The target was an Rv3235 family protein from an unclassified Demequina.

Target sequence: MSAQPLVSTSAAHPWVRPKTQLGNPSPLACTLAKVTAEAVVGGDSLQSIYRWVSPETRQRLEKQRSLARRAGRTPVIAHVQRIRVERVSEDAAEAAVIVNIAGRSRAVAIRLETVHGRWLATHIDVL

Starting minibinder: QYVDENFDYPKYQKYKNPVAINWKAYKKAEKKYGEDHPKTLKAYAKFDIKMKAAVAQGFEAADIQQMVIDQ

All structures, and all gains or losses in binding, were computed rather than measured.

## Mutant 1: Ala53

The swap was alanine 53 to glutamate, at a site in the binder's second helix with no lasting target contact. Predicted affinity turned out lower than for the parent, here the starting design, which was kept. Glu53 found no partner either, so contacts did not explain the loss.

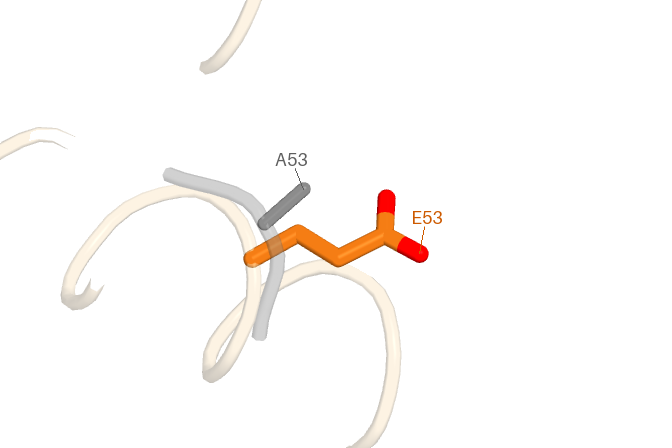
Alanine 53 to glutamate, with the old side chain gray and the new one orange; target residues, blue in close-ups, are too distant to appear. Each close-up shows one of several predicted models, with close polar atoms joined by dashes; the text counts only contacts that most of the models share.

## Mutant 2: Phe7 and Val55

Phenylalanine 7 to histidine changed a loop residue lying against target Ser26 and Pro27, and valine 55 to serine changed a second-helix contact with target Trp15. As I read the prediction, this was a large loss for binding. The mutant could not be placed reliably, perhaps because two nonpolar contacts had turned polar.

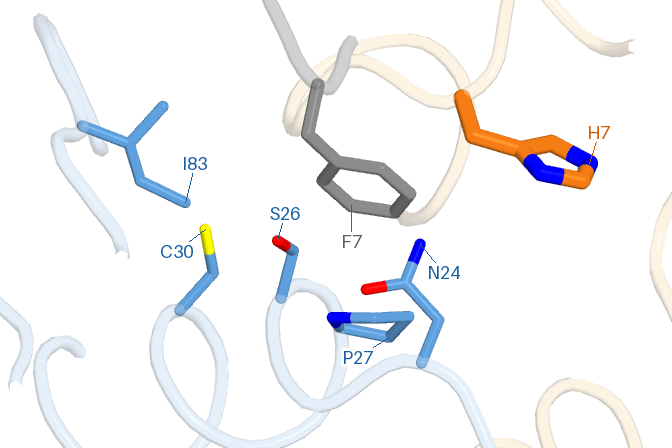
Phenylalanine 7 to histidine, overlaid on the parent's pose near target Ser26 and Pro27.

## Mutant 3: Asp63 and Gln71

Aspartate 63 to glutamate came with glutamine 71 to histidine. In the binder's third helix, Asp63 had hydrogen-bonded to the backbone of target Asn24, while the terminal Gln71 only grazed target Arg51. The swaps were predicted to leave a far poorer binder than the parent. No dependable complex emerged. The longer glutamate may have fitted badly, but neither swap was tested alone.

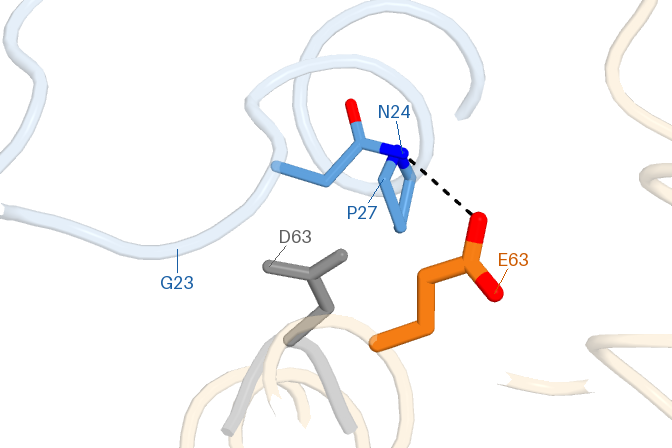
Aspartate 63 to glutamate beside target Gly23, Asn24 and Pro27.

## Mutant 4: Asp4

Aspartate 4 to isoleucine altered the binder's strand, where Asp4 had hydrogen-bonded to target Ser26 and paired backbones with target Val85. In modelled binding, the mutant was inferior to the parent. The backbone pairing survived, but the Ser26 bond vanished, suggesting that the polar side chain mattered.

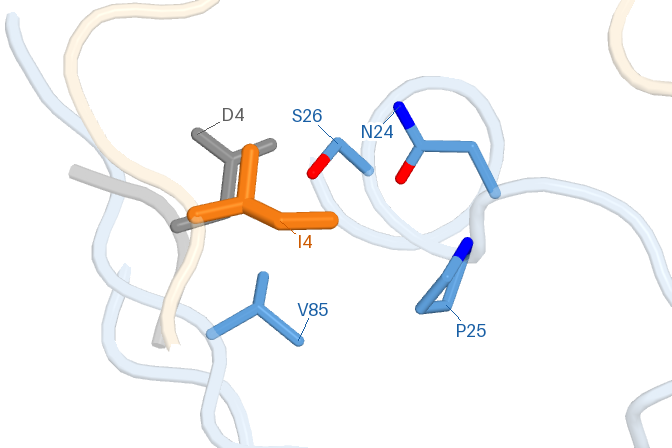
Aspartate 4 to isoleucine near target Ser26 and Val85.

## Mutant 5: Met51 and Met67

The swaps were methionine 51 to lysine and methionine 67 to tyrosine. Met51, in the second helix, had touched target Trp15, and Met67, in the third, target Leu28, Thr31 and Trp52. Of parent and mutant, the better predicted binder was the parent. Tyr67 lost Thr31, and although Lys51 still reached Trp15, binder Asp48 and Lys52 no longer did. Either a charge beside the indole or a rigid ring replacing flexible methionine could have been responsible.

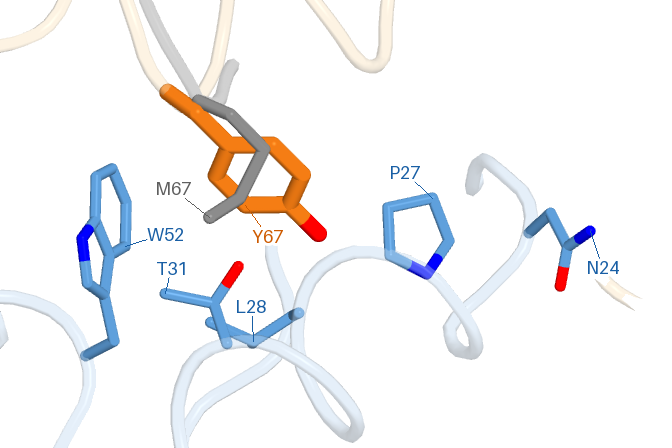
Methionine 67 to tyrosine among target Leu28, Thr31 and Trp52.

## Mutant 6: Tyr2 and Val3

Tyrosine 2 to asparagine and valine 3 to phenylalanine both fell in the strand. Tyr2 had rested on target Arg87 and paired with its backbone, while Val3 met target Arg84 and Glu86. The mutant's computed hold was weaker. Asn2 lost Arg87, Phe3 formed a backbone bond with target Val85, and binder Phe7 reached target Cys30. The strand had apparently slipped into a less favorable pairing.

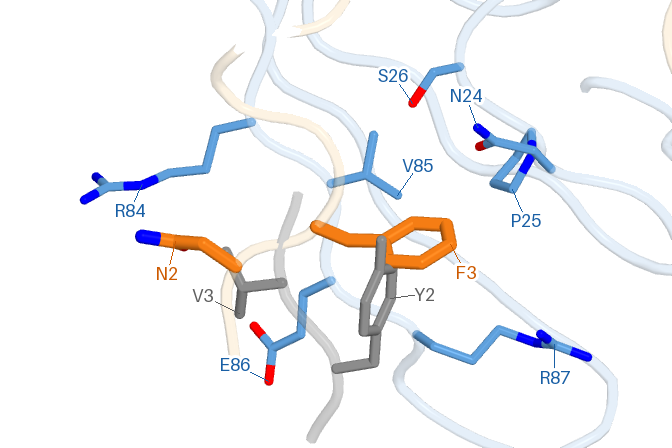
Tyrosine 2 to asparagine and valine 3 to phenylalanine along target Arg84 to Arg87.

## Mutant 7: Tyr44

Tyrosine 44 to lysine replaced a second-helix ring that leaned on target Pro14. Predicted affinity turned out about the same, and the parent was retained. Lys44 made no persistent contact, and binder Lys52 let go of target Trp15, so both lost contacts seemed dispensable.

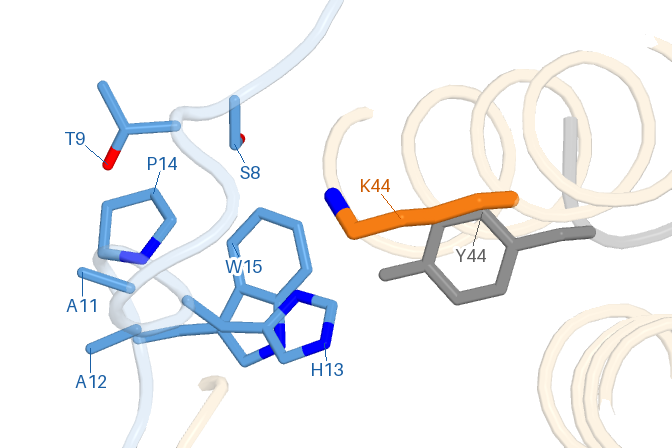
Tyrosine 44 to lysine near target His13, Pro14 and Trp15.

## Mutant 8: Val3 and Met51

Valine 3 to alanine and methionine 51 to alanine shortened side chains touching the target, the first at Arg84 and Glu86, the second at Trp15. I took the computed result as a heavy loss for binding. No credible binding arrangement remained, possibly because nonpolar bulk had been removed from two separate patches at once.

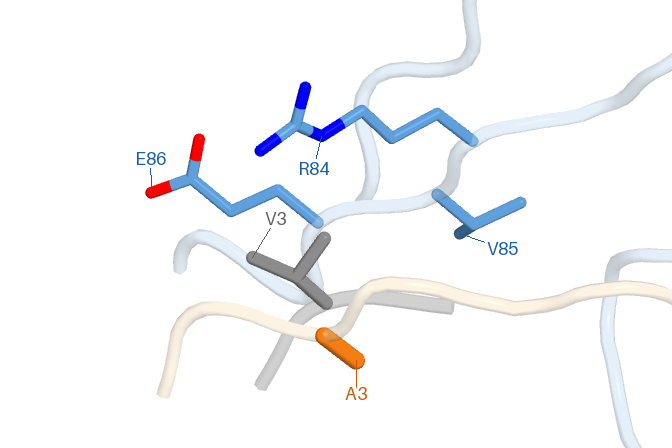
Valine 3 to alanine opposite target Arg84, Val85 and Glu86.

## Mutant 9: Glu5 and Tyr44

Glutamate 5 to alanine was paired with tyrosine 44 to leucine. Glu5, just past the binder's strand, had formed a salt bridge with target Arg84, and Tyr44 had touched target Pro14. Against the parent, the swaps were predicted to leave a poorer binder. Both interactions disappeared, as did those of binder Asp48, Met51 and Lys52 with target Trp15. Since position 44 had tolerated lysine, the missing bridge was a plausible cause, though leucine could have disturbed the helix's fit.

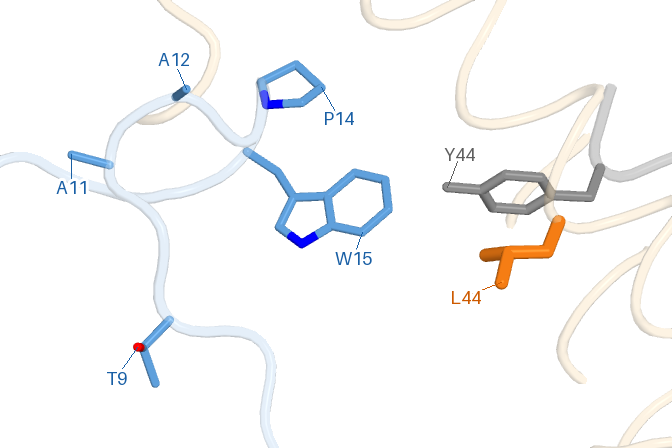
Tyrosine 44 to leucine near target Pro14 and Trp15.

## Mutant 10: Glu5

Glutamate 5 to arginine reversed the charge facing target Arg84. For expected binding, this placed the mutant below the parent. Arg5 sat close to Arg84, probably trading attraction for repulsion. New contacts from binder Tyr26 to target His13 and from binder Asp70 to target Arg118 did not compensate.

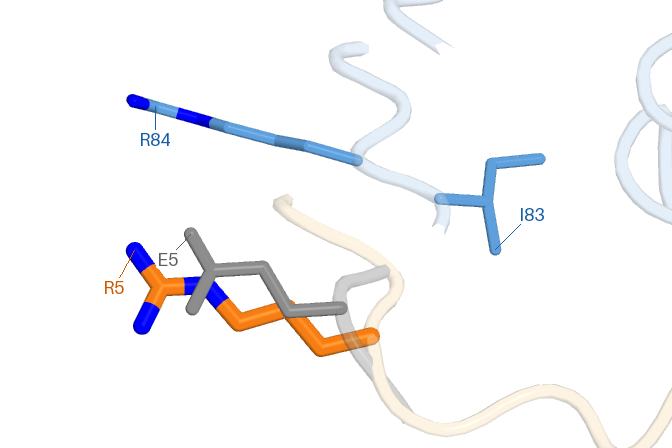
Glutamate 5 to arginine beside target Ile83 and Arg84.

## Mutant 11: Tyr9 and Gln65

Tyrosine 9 to asparagine accompanied glutamine 65 to glutamate. Tyr9, in the first helix, had covered target Cys30, Thr31 and Val80 and hydrogen-bonded to Thr31. Gln65, in the third, had bonded to the backbone of target Trp15 and Arg17. Of the two designs, the parent was by far the better predicted binder. The mutant's placement was uncertain. Asparagine lacks the ring's surface and charged glutamate cannot donate hydrogen bonds, so either may have hurt.

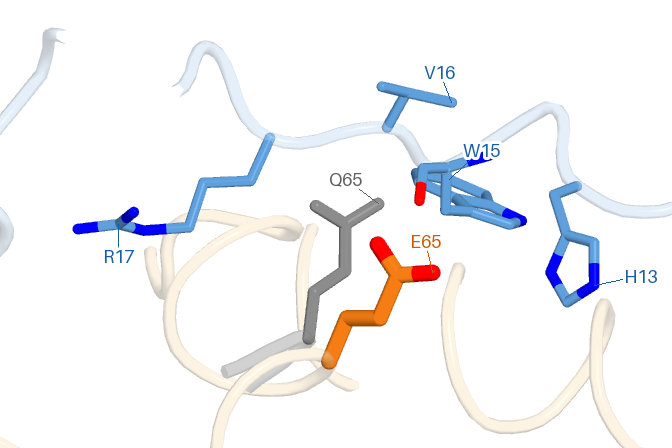
Glutamine 65 to glutamate, overlaid on the parent's pose near target Trp15, Val16 and Arg17.

## Mutant 12: Ala61 and Gln66

Alanine 61 to isoleucine and glutamine 66 to valine changed the third helix. Ala61 had sat against target Trp15, while Gln66 brushed several target residues, including Arg118 and Trp119. The modelled hold was much weaker. There was no trustworthy complex to inspect, but crowding at Trp15 or the low helix preference of both beta-branched residues might have contributed.

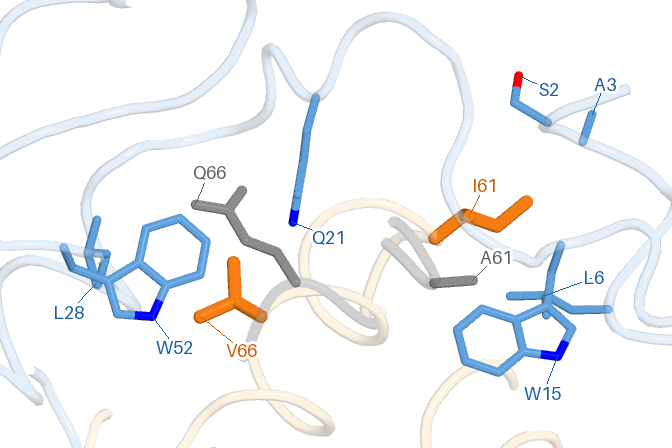
Alanine 61 to isoleucine and glutamine 66 to valine, with target Trp15, Leu28 and Trp52.

## Mutant 13: Tyr9 and Tyr12

Tyrosine 9 to valine and tyrosine 12 to methionine replaced first-helix rings, the former over target Cys30, Thr31 and Val80, the latter on target Pro27. Computed affinity turned out far lower. The binder settled into no convincing position, hinting that this surface needed a ring at one or both sites.

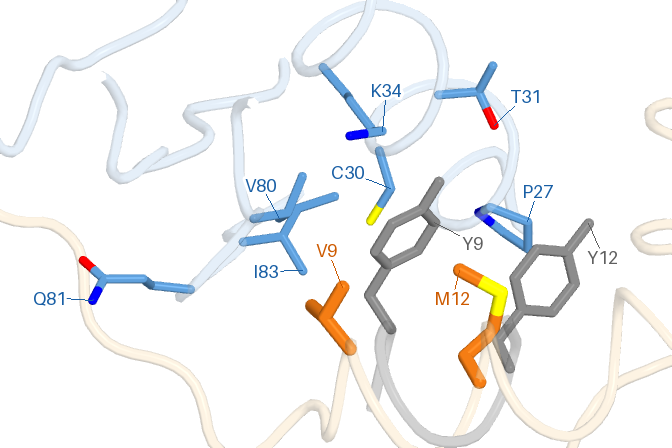
Tyrosine 9 to valine and tyrosine 12 to methionine near target Pro27, Cys30, Thr31 and Val80.

## Mutant 14: Tyr2 and Val55

Tyrosine 2 to serine shrank the residue against target Arg87, and valine 55 to isoleucine enlarged one against target Trp15. To my eye, the prediction showed a major loss for binding. New contacts could not be assigned with confidence. A less supported strand or crowding around Trp15 was conceivable.

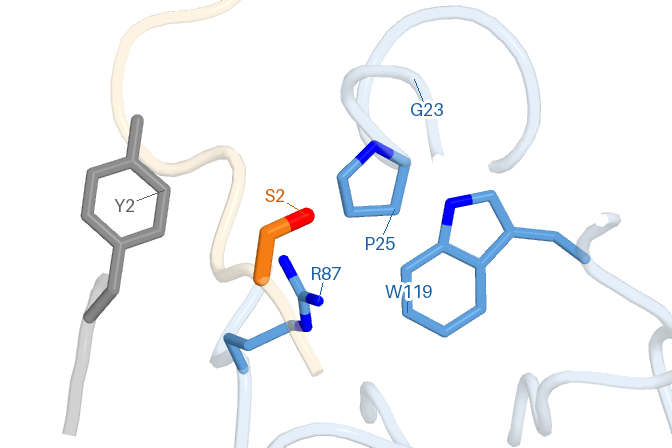
Tyrosine 2 to serine, overlaid on the parent's pose near target Arg87 and Trp119.

## Mutant 15: Glu5 and Met67

Glutamate 5 to histidine changed the partner of target Arg84, and methionine 67 to tryptophan the residue against target Leu28, Thr31 and Trp52. The pair was predicted to leave a poorer binder than the parent. Trp67 kept those contacts and added target Ile49, but His5 only skimmed Arg84. The lost salt bridge plausibly outweighed any gains, in line with the other swaps at position 5.

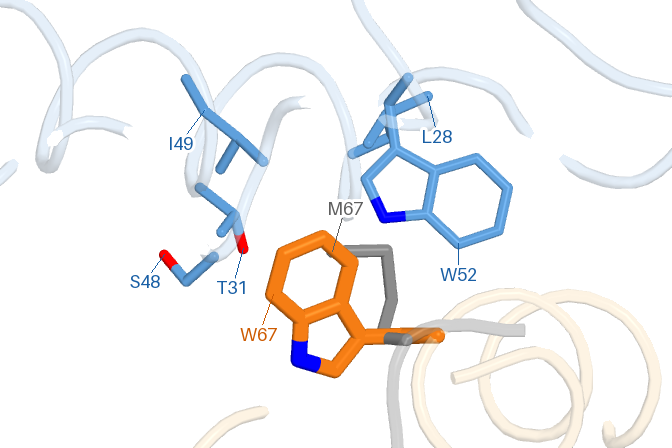
Methionine 67 to tryptophan among target Leu28, Thr31, Ile49 and Trp52.

## Mutant 16: Tyr9 and Ala54

Tyrosine 9 to phenylalanine removed the hydroxyl bonded to target Thr31, and alanine 54 to phenylalanine enlarged a second-helix residue without regular target contact. In predicted binding, the mutant was superior and became the parent. Phe9 still covered target Cys30, Thr31 and Val80, while Phe54 stayed off the interface. Binder Gln66 engaged target Arg118 and Trp119, binder Tyr44 bonded to target His13, and binder Met67 lost Thr31. The ring at position 9 seemed to matter more than its hydroxyl, though neither swap could be credited alone.

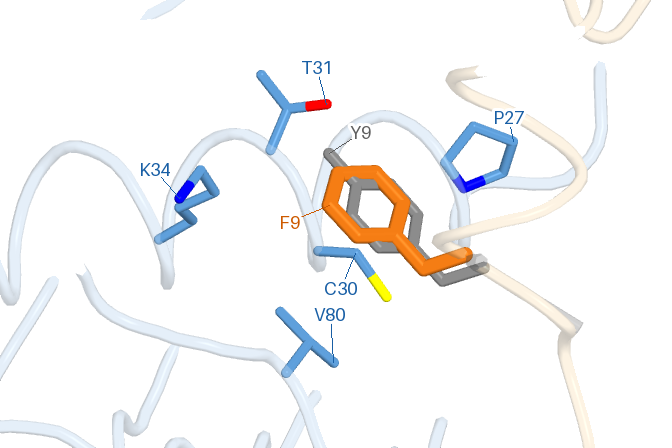
Tyrosine 9 to phenylalanine near target Cys30, Thr31 and Val80.

## Mutant 17: Ile69

Isoleucine 69 to phenylalanine changed a third-helix residue with no sustained target contact. Of the two designs, the better predicted binder was the mutant, which was carried forward. Phe69 reached target Trp15 and Val16, and binder Trp23 also met Val16. The added nonpolar contact probably outweighed the hydrogen bonds lost from binder Tyr44 and Asp63.

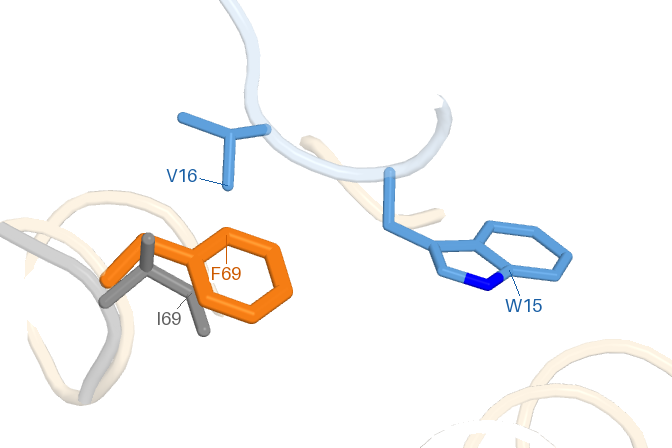
Isoleucine 69 to phenylalanine beside target Trp15 and Val16.

## Mutant 18: Tyr12 and Glu30

Tyrosine 12 to phenylalanine and glutamate 30 to phenylalanine lay in the first helix, where Tyr12 had rested on target Pro27 and Glu30 had scarcely reached target His13. The computed hold was stronger, and both swaps were kept. Phe12 stayed on Pro27, and Phe30 had no stable target partner. Binder Asp63 regained its bond to target Asn24, while binder Met67 lost target Leu28. These shifts did not clearly explain the gain or single out either swap.

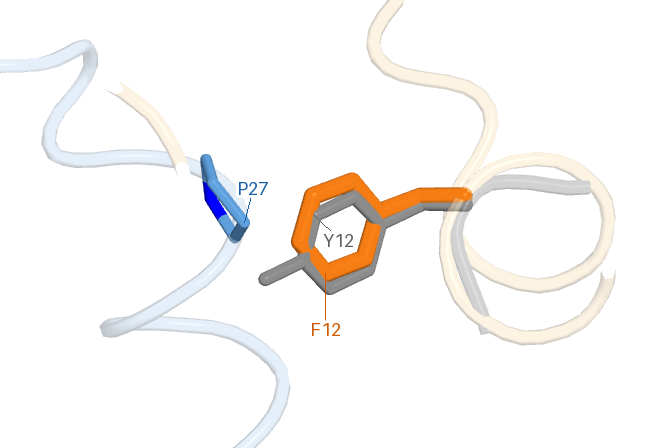
Tyrosine 12 to phenylalanine beside target Pro27.

## The resulting design

Mutant 18 was the best overall, predicted to bind far better than the start. It carried new phenylalanines at positions 9, 12, 30, 54 and 69.

Final sequence: QYVDENFDFPKFQKYKNPVAINWKAYKKAFKKYGEDHPKTLKAYAKFDIKMKAFVAQGFEAADIQQMVFDQ

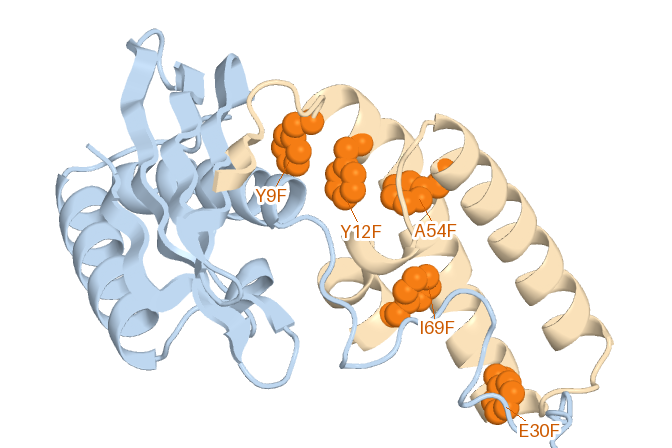
The final complex, with the target pale blue, the binder pale orange and the changed side chains as orange spheres.

## What the predictions favored

Along target Arg84 to Arg87, the predictions favored a paired binder strand with Tyr2 and Val3, then Asp4 bonding to target Ser26 and an acidic Glu5 facing Arg84. Over target Pro27, Cys30, Thr31 and Val80, they favored aromatic rings at binder positions 7, 9 and 12, with no hydroxyl needed.

Target Trp15 was best surrounded by the binder's nonpolar Phe47, Met51 and Val55, a small Ala61 and a hydrogen-bonding Asp48, plus Phe69, the only gain traced to a single swap. Polar binder residues 63, 65 and 66 bonded to the target's backbone, and flexible Met67 met target Trp52.

The single swaps to avoid were isoleucine at binder position 4, arginine at 5 and glutamate at 53. Paired swaps argued less directly against removing rings from these patches or changing size or polarity around target Trp15.